Client: My target is ribosome-binding factor A from Bacteroidota: MESKRQQKYSKLIQKELGEIFQKEGRAIVGQAMVTVTRVLMSPDLALAKINLSFLLGDNTVLFDKVENNKGQIRKFLGRRIGKSVRIIPELAFFLDESAAYAQHMDGVISKLSIPEAPEEDEDEEDED

My starting design is a 70-residue minibinder: SNREEIMAAKLRLALRQVLELNKGKEDEESKEGRAFYAEGLRTVVAELRELGASEEIIRSVERLVEKVAQ

What is the site like?

Consultant: The target offers a helical stretch bearing Lys15, Gly18, Glu19, Gln22 and Lys23, beside strands carrying Met33 to Val36 and Ser53 to Leu55, with Leu56 on a loop. Every structure and outcome here is computed for a modelled interface, not measured.

Client: With the start as baseline, would Lys10Glu/Arg16Gln/Leu21Tyr tighten or loosen the grip?

Consultant: Loosen it, by prediction. Binder helix 1 loses two positive charges and gains an acid and an aromatic ring. Neither design docks reliably, so contacts cannot say why.

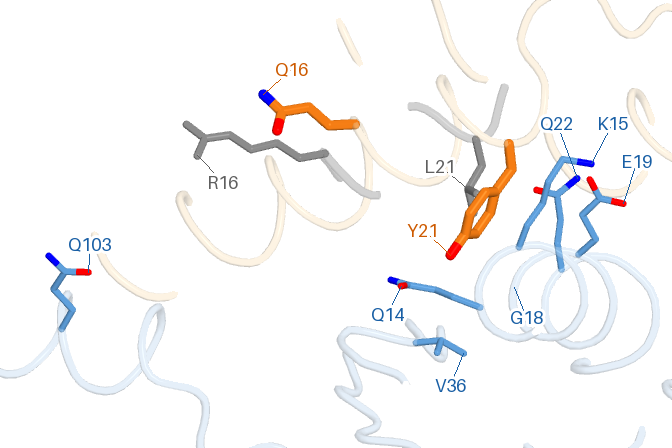
Leu21Tyr and Arg16Gln near target Lys15, Glu19 and Gln22, with old side chains gray, new ones orange and target residues blue. Here and below, any dashes link polar atoms that lie close in one sampled model; the text counts only contacts that most of the models share.

Client: After Lys10His/Lys25His, how well does it bind?

Consultant: Less well, the prediction suggests. Lysines in binder helix 1 and the following loop become shorter, mostly neutral histidines, and the placement stays uncertain.

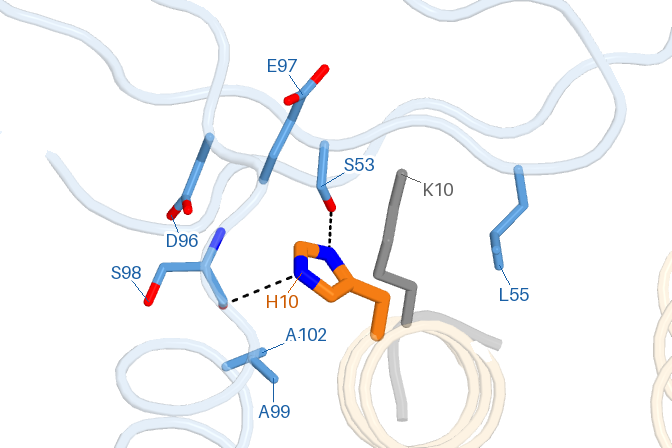
Lys10His with target Ser53, Leu55 and Asp96.

Client: Characterise the effect of Leu13Ile/Glu32Gln.

Consultant: Neutral: predicted binding is about the same. Reshaping a hydrophobic side chain in binder helix 1 and removing a charge from helix 2 yields no dependable pose.

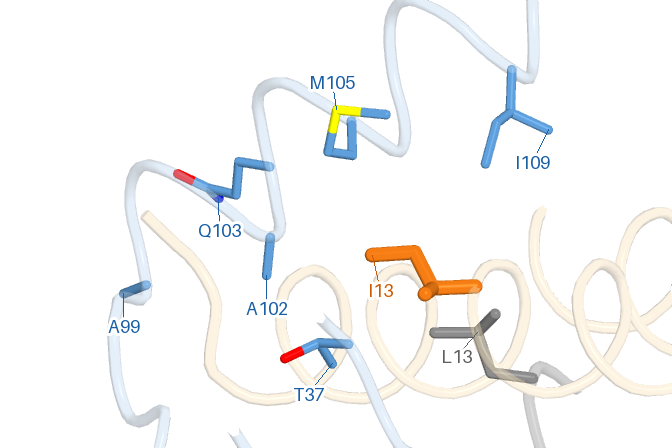
Leu13Ile with target Thr37, Ala102 and Met105.

Client: Would Glu56Leu strengthen the grip?

Consultant: No, modelled binding stays roughly where it was. The new leucine, on binder helix 3, makes no consistent contact with the target.

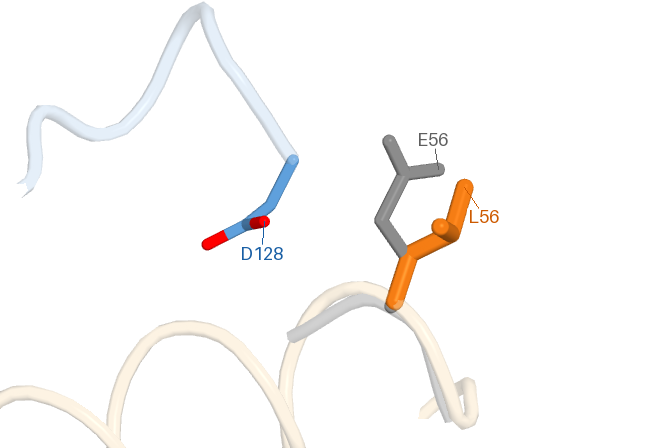
Glu56Leu with target Asp128, the old binder superimposed on the new pose.

Client: Predict the outcome of Glu29Asp on complex formation.

Consultant: It is predicted to be essentially unaffected. This shortens an acid on binder helix 2, and the docking remains unresolved.

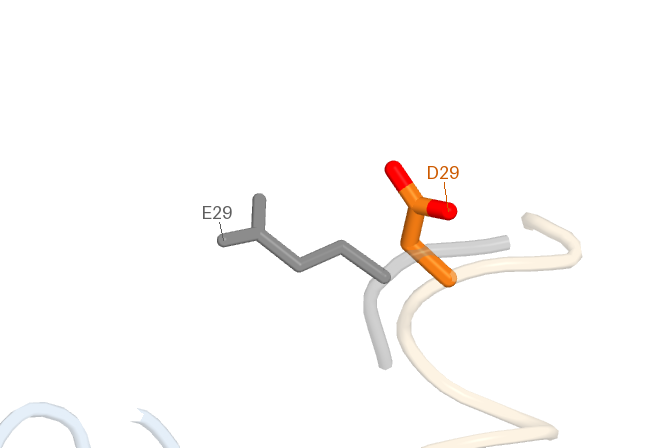
Glu29Asp, with the old binder overlaid on the new pose and no target residue near enough to draw.

Client: Would Leu21Asn/Glu29Asp tighten or loosen the grip?

Consultant: Loosen it, in the model, so the start remains the baseline. Since Glu29Asp alone is neutral, losing the binder's hydrophobic Leu21 is the likelier cause, though there is no trustworthy pose to confirm that.

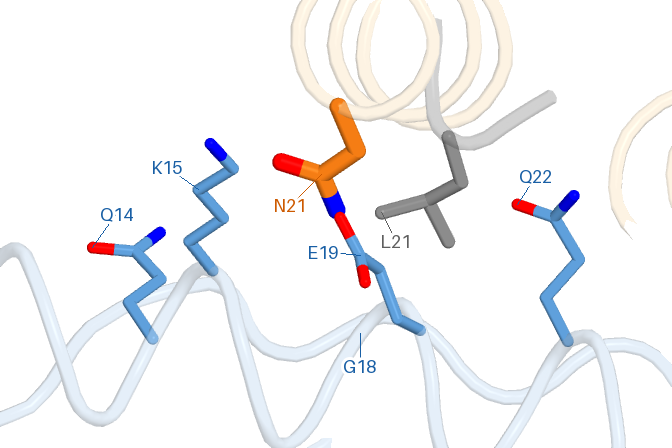
Leu21Asn with target Lys15, Gly18, Glu19 and Gln22.

Client: How well does it bind after Glu5Leu/Gly33Val?

Consultant: Far better, by prediction, and this variant becomes the baseline. Where the pose was uncertain, Val33 on binder helix 2 now rests against target Gln22, while Leu5 on helix 1 finds no regular partner. Valine plausibly supplies packing surface that glycine lacks, but the two substitutions arrive together, so neither can take sole credit.

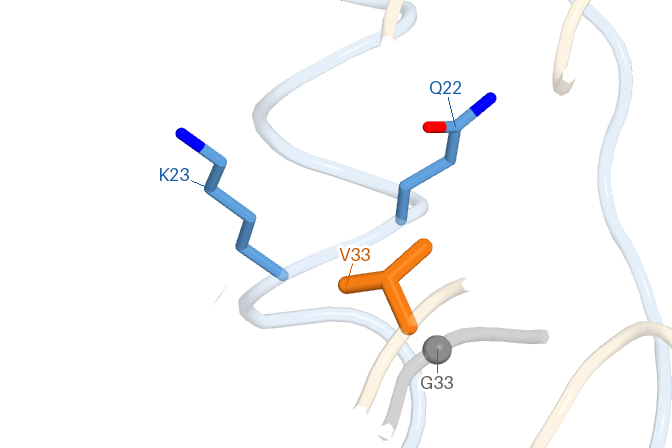
Gly33Val with target Gln22 and Lys23.

Client: How would you characterise Leu11Ala?

Consultant: Favourable: predicted binding improves, and it joins the baseline. Either side chain, on binder helix 1, only grazes target Leu55. The pose shifts, and binder Gln17 and Val44 lose their packing against target Thr35 and Leu55 respectively. The contacts don't explain the gain.

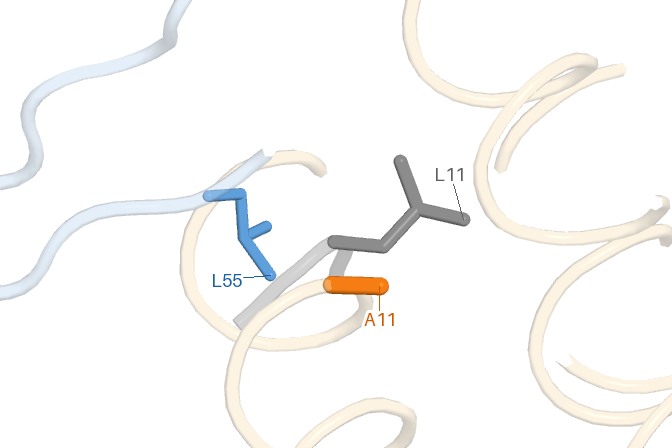
Leu11Ala with target Leu55.

Client: Would Ala9Lys strengthen the hold?

Consultant: No, computed binding hardly changes, so it is not kept. Ala9 on binder helix 1 just brushes target His104, and the lysine has no lasting contact in a shifted pose. Little seems to depend on this position.

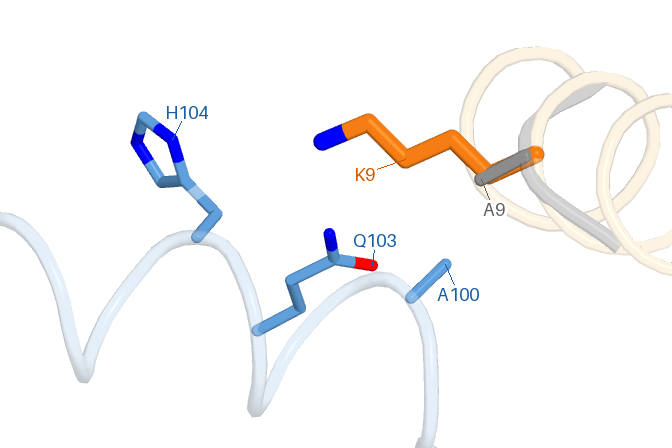
Ala9Lys with target Ala100, Gln103 and His104.

Client: What do you predict for complex formation with Gln17Phe/Val44Ile?

Consultant: It is predicted to be strongly disfavoured. In the baseline, Gln17 on binder helix 1 hydrogen-bonds to the backbone of target Val36, and Val44 on helix 2 packs against target Leu56. After a shift, the phenylalanine meets target Leu47 and the isoleucine skims target Phe94. A phenyl ring cannot make that hydrogen bond, although either substitution could be responsible.

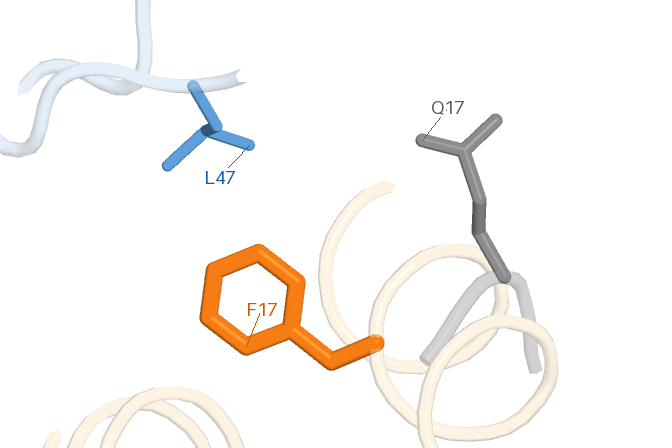
Gln17Phe with target Leu47, the old binder overlaid on the new pose.

Client: Does Ile6Tyr/Ala14Ser/Gly40Leu tighten or loosen the grip?

Consultant: It is expected to loosen it greatly. Binder Ile6 lightly touches target Ala100 and Gln103, Ala14 does the same with target Thr35 and Leu55, and Gly40 with target Met33 and Leu56. The variant docks differently: its tyrosine meets target Asp64, Glu67 and Asn68, its leucine meets target Lys49 and Phe94, and its serine has no stable partner. Perhaps leucine cannot fit where glycine lets helix 2 approach, but that is not isolated.

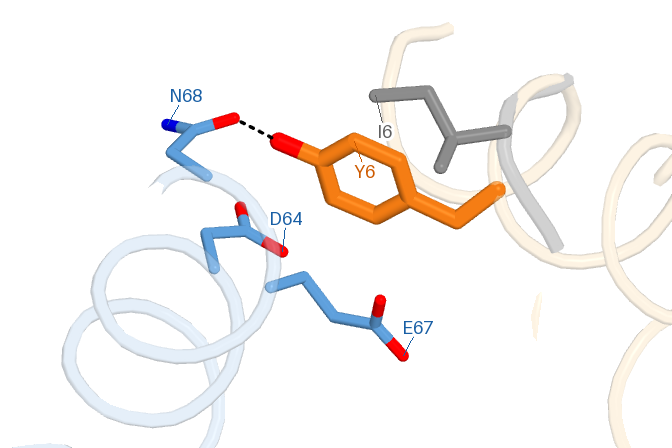
Ile6Tyr with target Asp64, Glu67 and Asn68, the old binder superimposed on the new pose.

Client: After Ile6Arg/Val18Asn, how well does it bind?

Consultant: Probably less well, going by the model. On binder helix 1, position 6 trades its faint contacts for one with target Glu97, and position 18 still grazes target Gln22. As the pose shifts, binder Gln17 gains a hydrogen bond to the target's Val34 backbone, but binder Val33 leaves target Lys23. No single cause stands out.

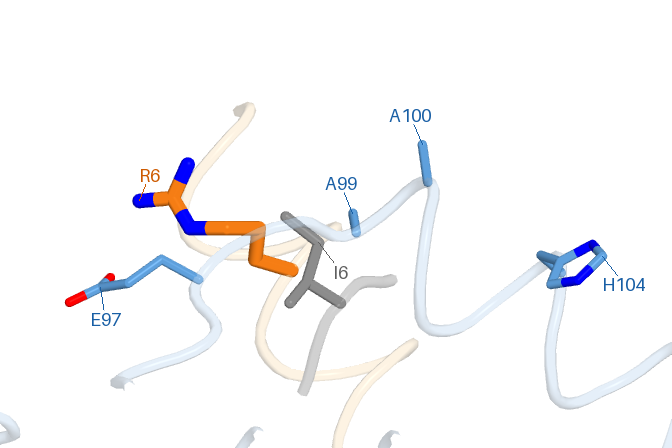
Ile6Arg with target Glu97, Ala100 and His104.

Client: Characterise Ile6Lys/Leu21Ser/Ser54Tyr.

Consultant: Unfavourable: predicted binding suffers. Binder Leu21 spans target Lys15, Gly18, Glu19 and Gln22, whereas serine reaches only Glu19, and binder Lys25 loses its salt bridge to that glutamate. The new lysine brushes target Tyr101, and the loop tyrosine lies against target Ile114. Leucine plausibly fills the space over the target's glycine better than a small polar residue does.

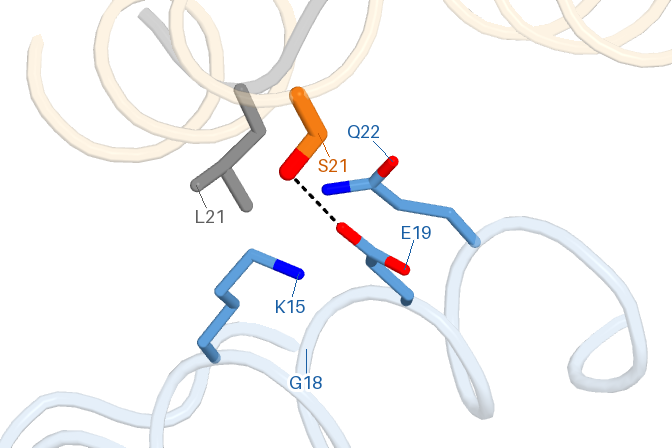
Leu21Ser with target Lys15, Gly18, Glu19 and Gln22.

Client: Would Val18Asn/Leu21Asn/Glu29Asp strengthen the grip?

Consultant: No, it is predicted to weaken it sharply. Binder position 18 still skims target Gln22, but Asn21 keeps only target Glu19. Binder Glu29 packs against target Lys23 and forms a salt bridge with it, and the shorter aspartate does neither. Giving up two holds on the target's helix may explain the size of the drop.

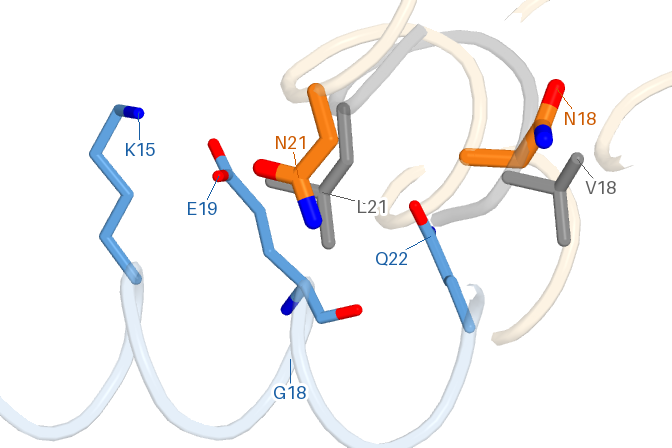
Leu21Asn and Val18Asn with target Lys15, Gly18, Glu19 and Gln22.

Client: Predict how Leu5Lys/Val18Asn/Val33Ala affects complex formation.

Consultant: It is predicted to be disfavoured. Binder position 5 has no consistent contact either way, position 18 loses its light touch on target Gln22, and Ala33 keeps that glutamine but misses target Lys23. Binder Leu13 and Leu21 also lose packing as the pose moves. Alanine may be too short, though the other substitutions could contribute.

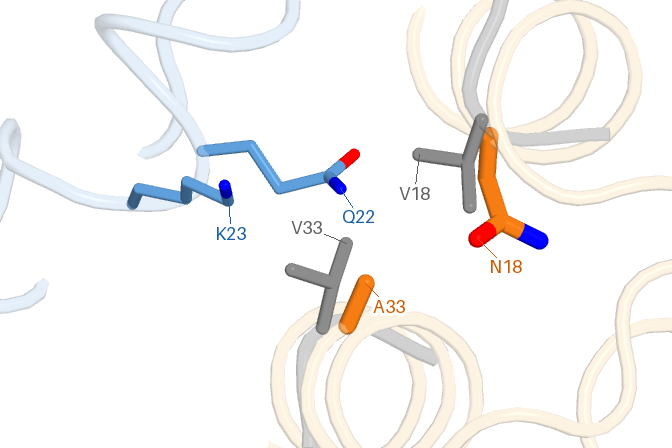
Val33Ala and Val18Asn with target Gln22 and Lys23.

Client: Would Asn22Tyr tighten or loosen the grip?

Consultant: Loosen it greatly, by prediction. Asn22 on binder helix 1 hydrogen-bonds to target Gln22; tyrosine does too, and adds packing there and on target Lys23. Yet the pose shifts, bringing contacts with target Met105, Asp106 and Ile109 while pulling binder Leu21 off target Gly18 and Gln22, and binder Leu13 off target Thr37. The bulky ring seems to gain contacts at the expense of the overall fit.

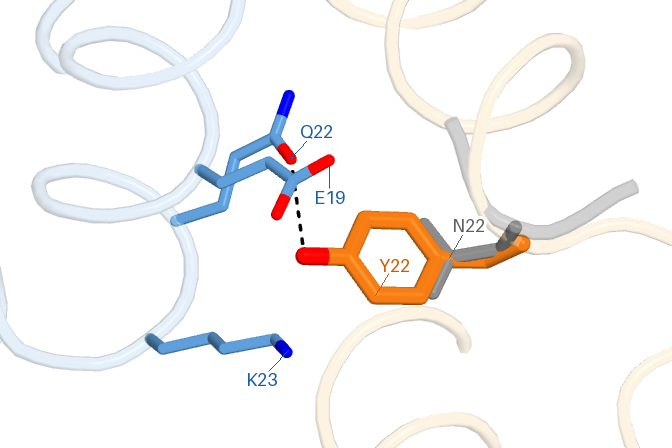
Asn22Tyr with target Glu19, Gln22 and Lys23, the old binder overlaid on the new pose.

Client: How well does it bind after Lys10Ala/Glu29Gln?

Consultant: About as well, the model suggests, so the baseline stands. Binder position 10 loses a hydrogen bond to the backbone of target Phe54 but stays against Leu55. Binder position 29 still packs on target Lys23, losing both the salt bridge and a like-charge encounter with target Glu24. Those changes may offset each other.

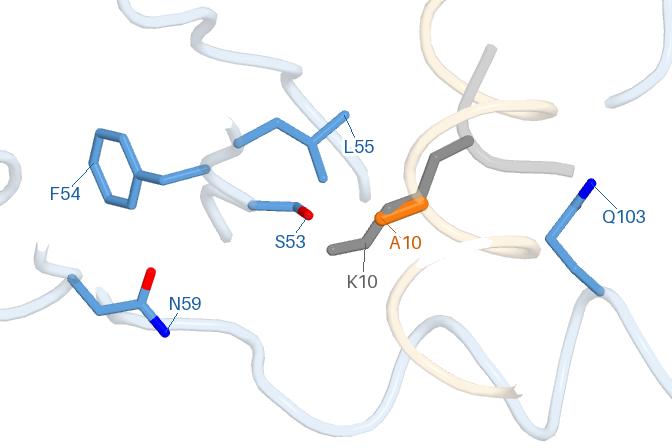
Lys10Ala with target Ser53, Phe54 and Leu55.

Client: What is the effect of Ile6Lys/Leu13Ala/Leu41Gly?

Consultant: Favourable: computed binding improves, and all three enter the baseline. Binder Lys6 has no regular contact. Binder Leu13 packs against target Thr35 and Thr37, while alanine only grazes Thr35; on helix 2, glycine likewise keeps just a trace of Leu41's contact with target Met33. In the shifted pose, binder Leu15 meets that methionine, binder Val18 replaces Leu21 against target Gln22, and binder Tyr37 hydrogen-bonds to the target's Val34 backbone. Less bulk may let the helices settle, though no substitution is isolated.

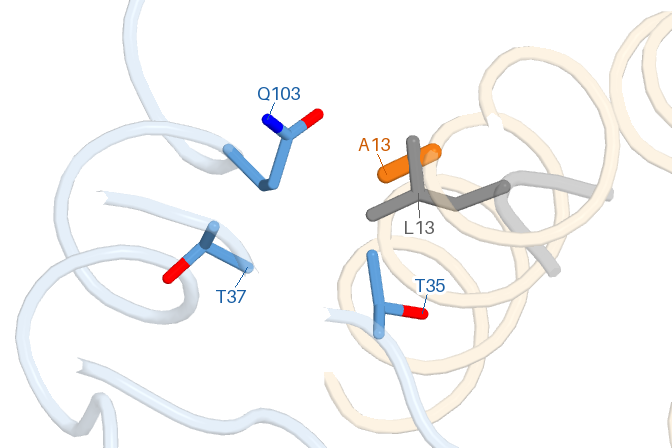
Leu13Ala with target Thr35, Thr37 and Gln103.

Client: Would Arg16Leu/Val33Ile strengthen the grip?

Consultant: No, predicted binding stays roughly level, and neither is kept. Binder Leu16 reaches target Ile109, where arginine had no partner, and Ile33 covers target Gln22 and Lys23 as valine does. The pose shifts and binder Tyr37 loses its hydrogen bond, possibly cancelling any gain.

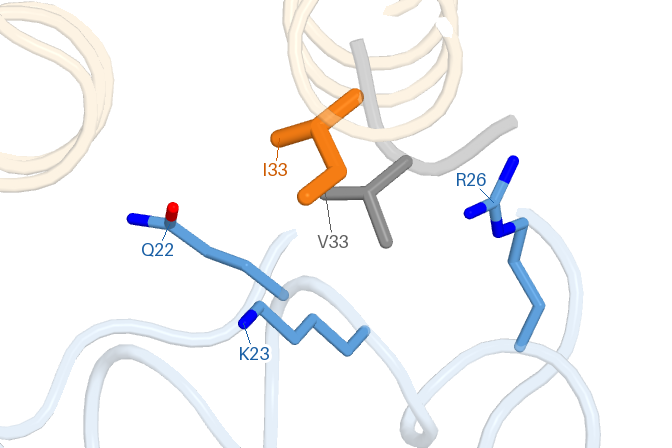
Val33Ile with target Gln22, Lys23 and Arg26.

Client: Which design ranks highest overall?

Consultant: The one carrying Glu5Leu/Ile6Lys/Leu11Ala/Leu13Ala/Gly33Val/Leu41Gly, which has a confidently modelled interface and is predicted to bind far better than the start: SNRELKMAAKARAALRQVLELNKGKEDEESKEVRAFYAEGGRTVVAELRELGASEEIIRSVERLVEKVAQ

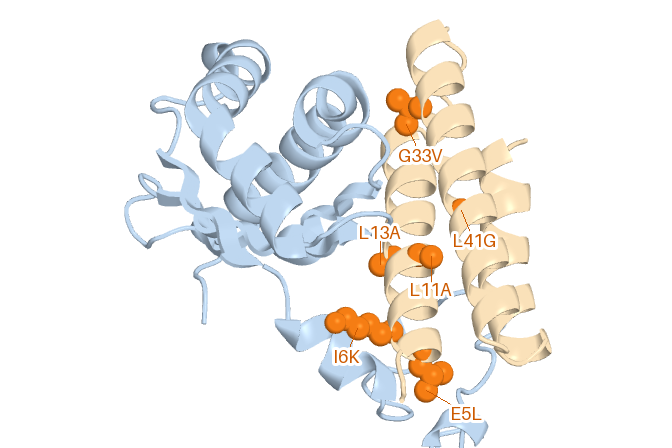
The final complex, with the target pale blue, the binder pale orange and side chains that differ from the start as orange spheres.

Client: So what does this target want from a binder?

Consultant: Along the target's helix, the predictions favour hydrophobic binder side chains: Leu21 over target Lys15, Gly18 and Glu19, Val18 against target Gln22, and valine or isoleucine at 33 against target Gln22 and Lys23. The binder's compact Asn22 adds a hydrogen bond. Its Lys25 and Glu29 pair with target Glu19 and Lys23, though glutamine appears tolerable at 29.

Along the strands, they favour hydrogen bonds from binder Gln17 and Tyr37 to the backbone of target Val36 and Val34. Around these, binder Leu15 and Tyr37 cover target Met33, binder Lys10 meets target Leu55, binder Thr43 and Val44 meet target Leu56, and binder Phe36 lies against target Arg26 and Gln31.

Within the binder, they favour alanine at 11 and, less certainly, small residues at 13 and 41. The clearest thing to avoid is tyrosine at 22, followed by small polar residues at 21. Phenylalanine at 17, asparagine at 18 and leucine at 40 are also suspect, though each appears only alongside other substitutions.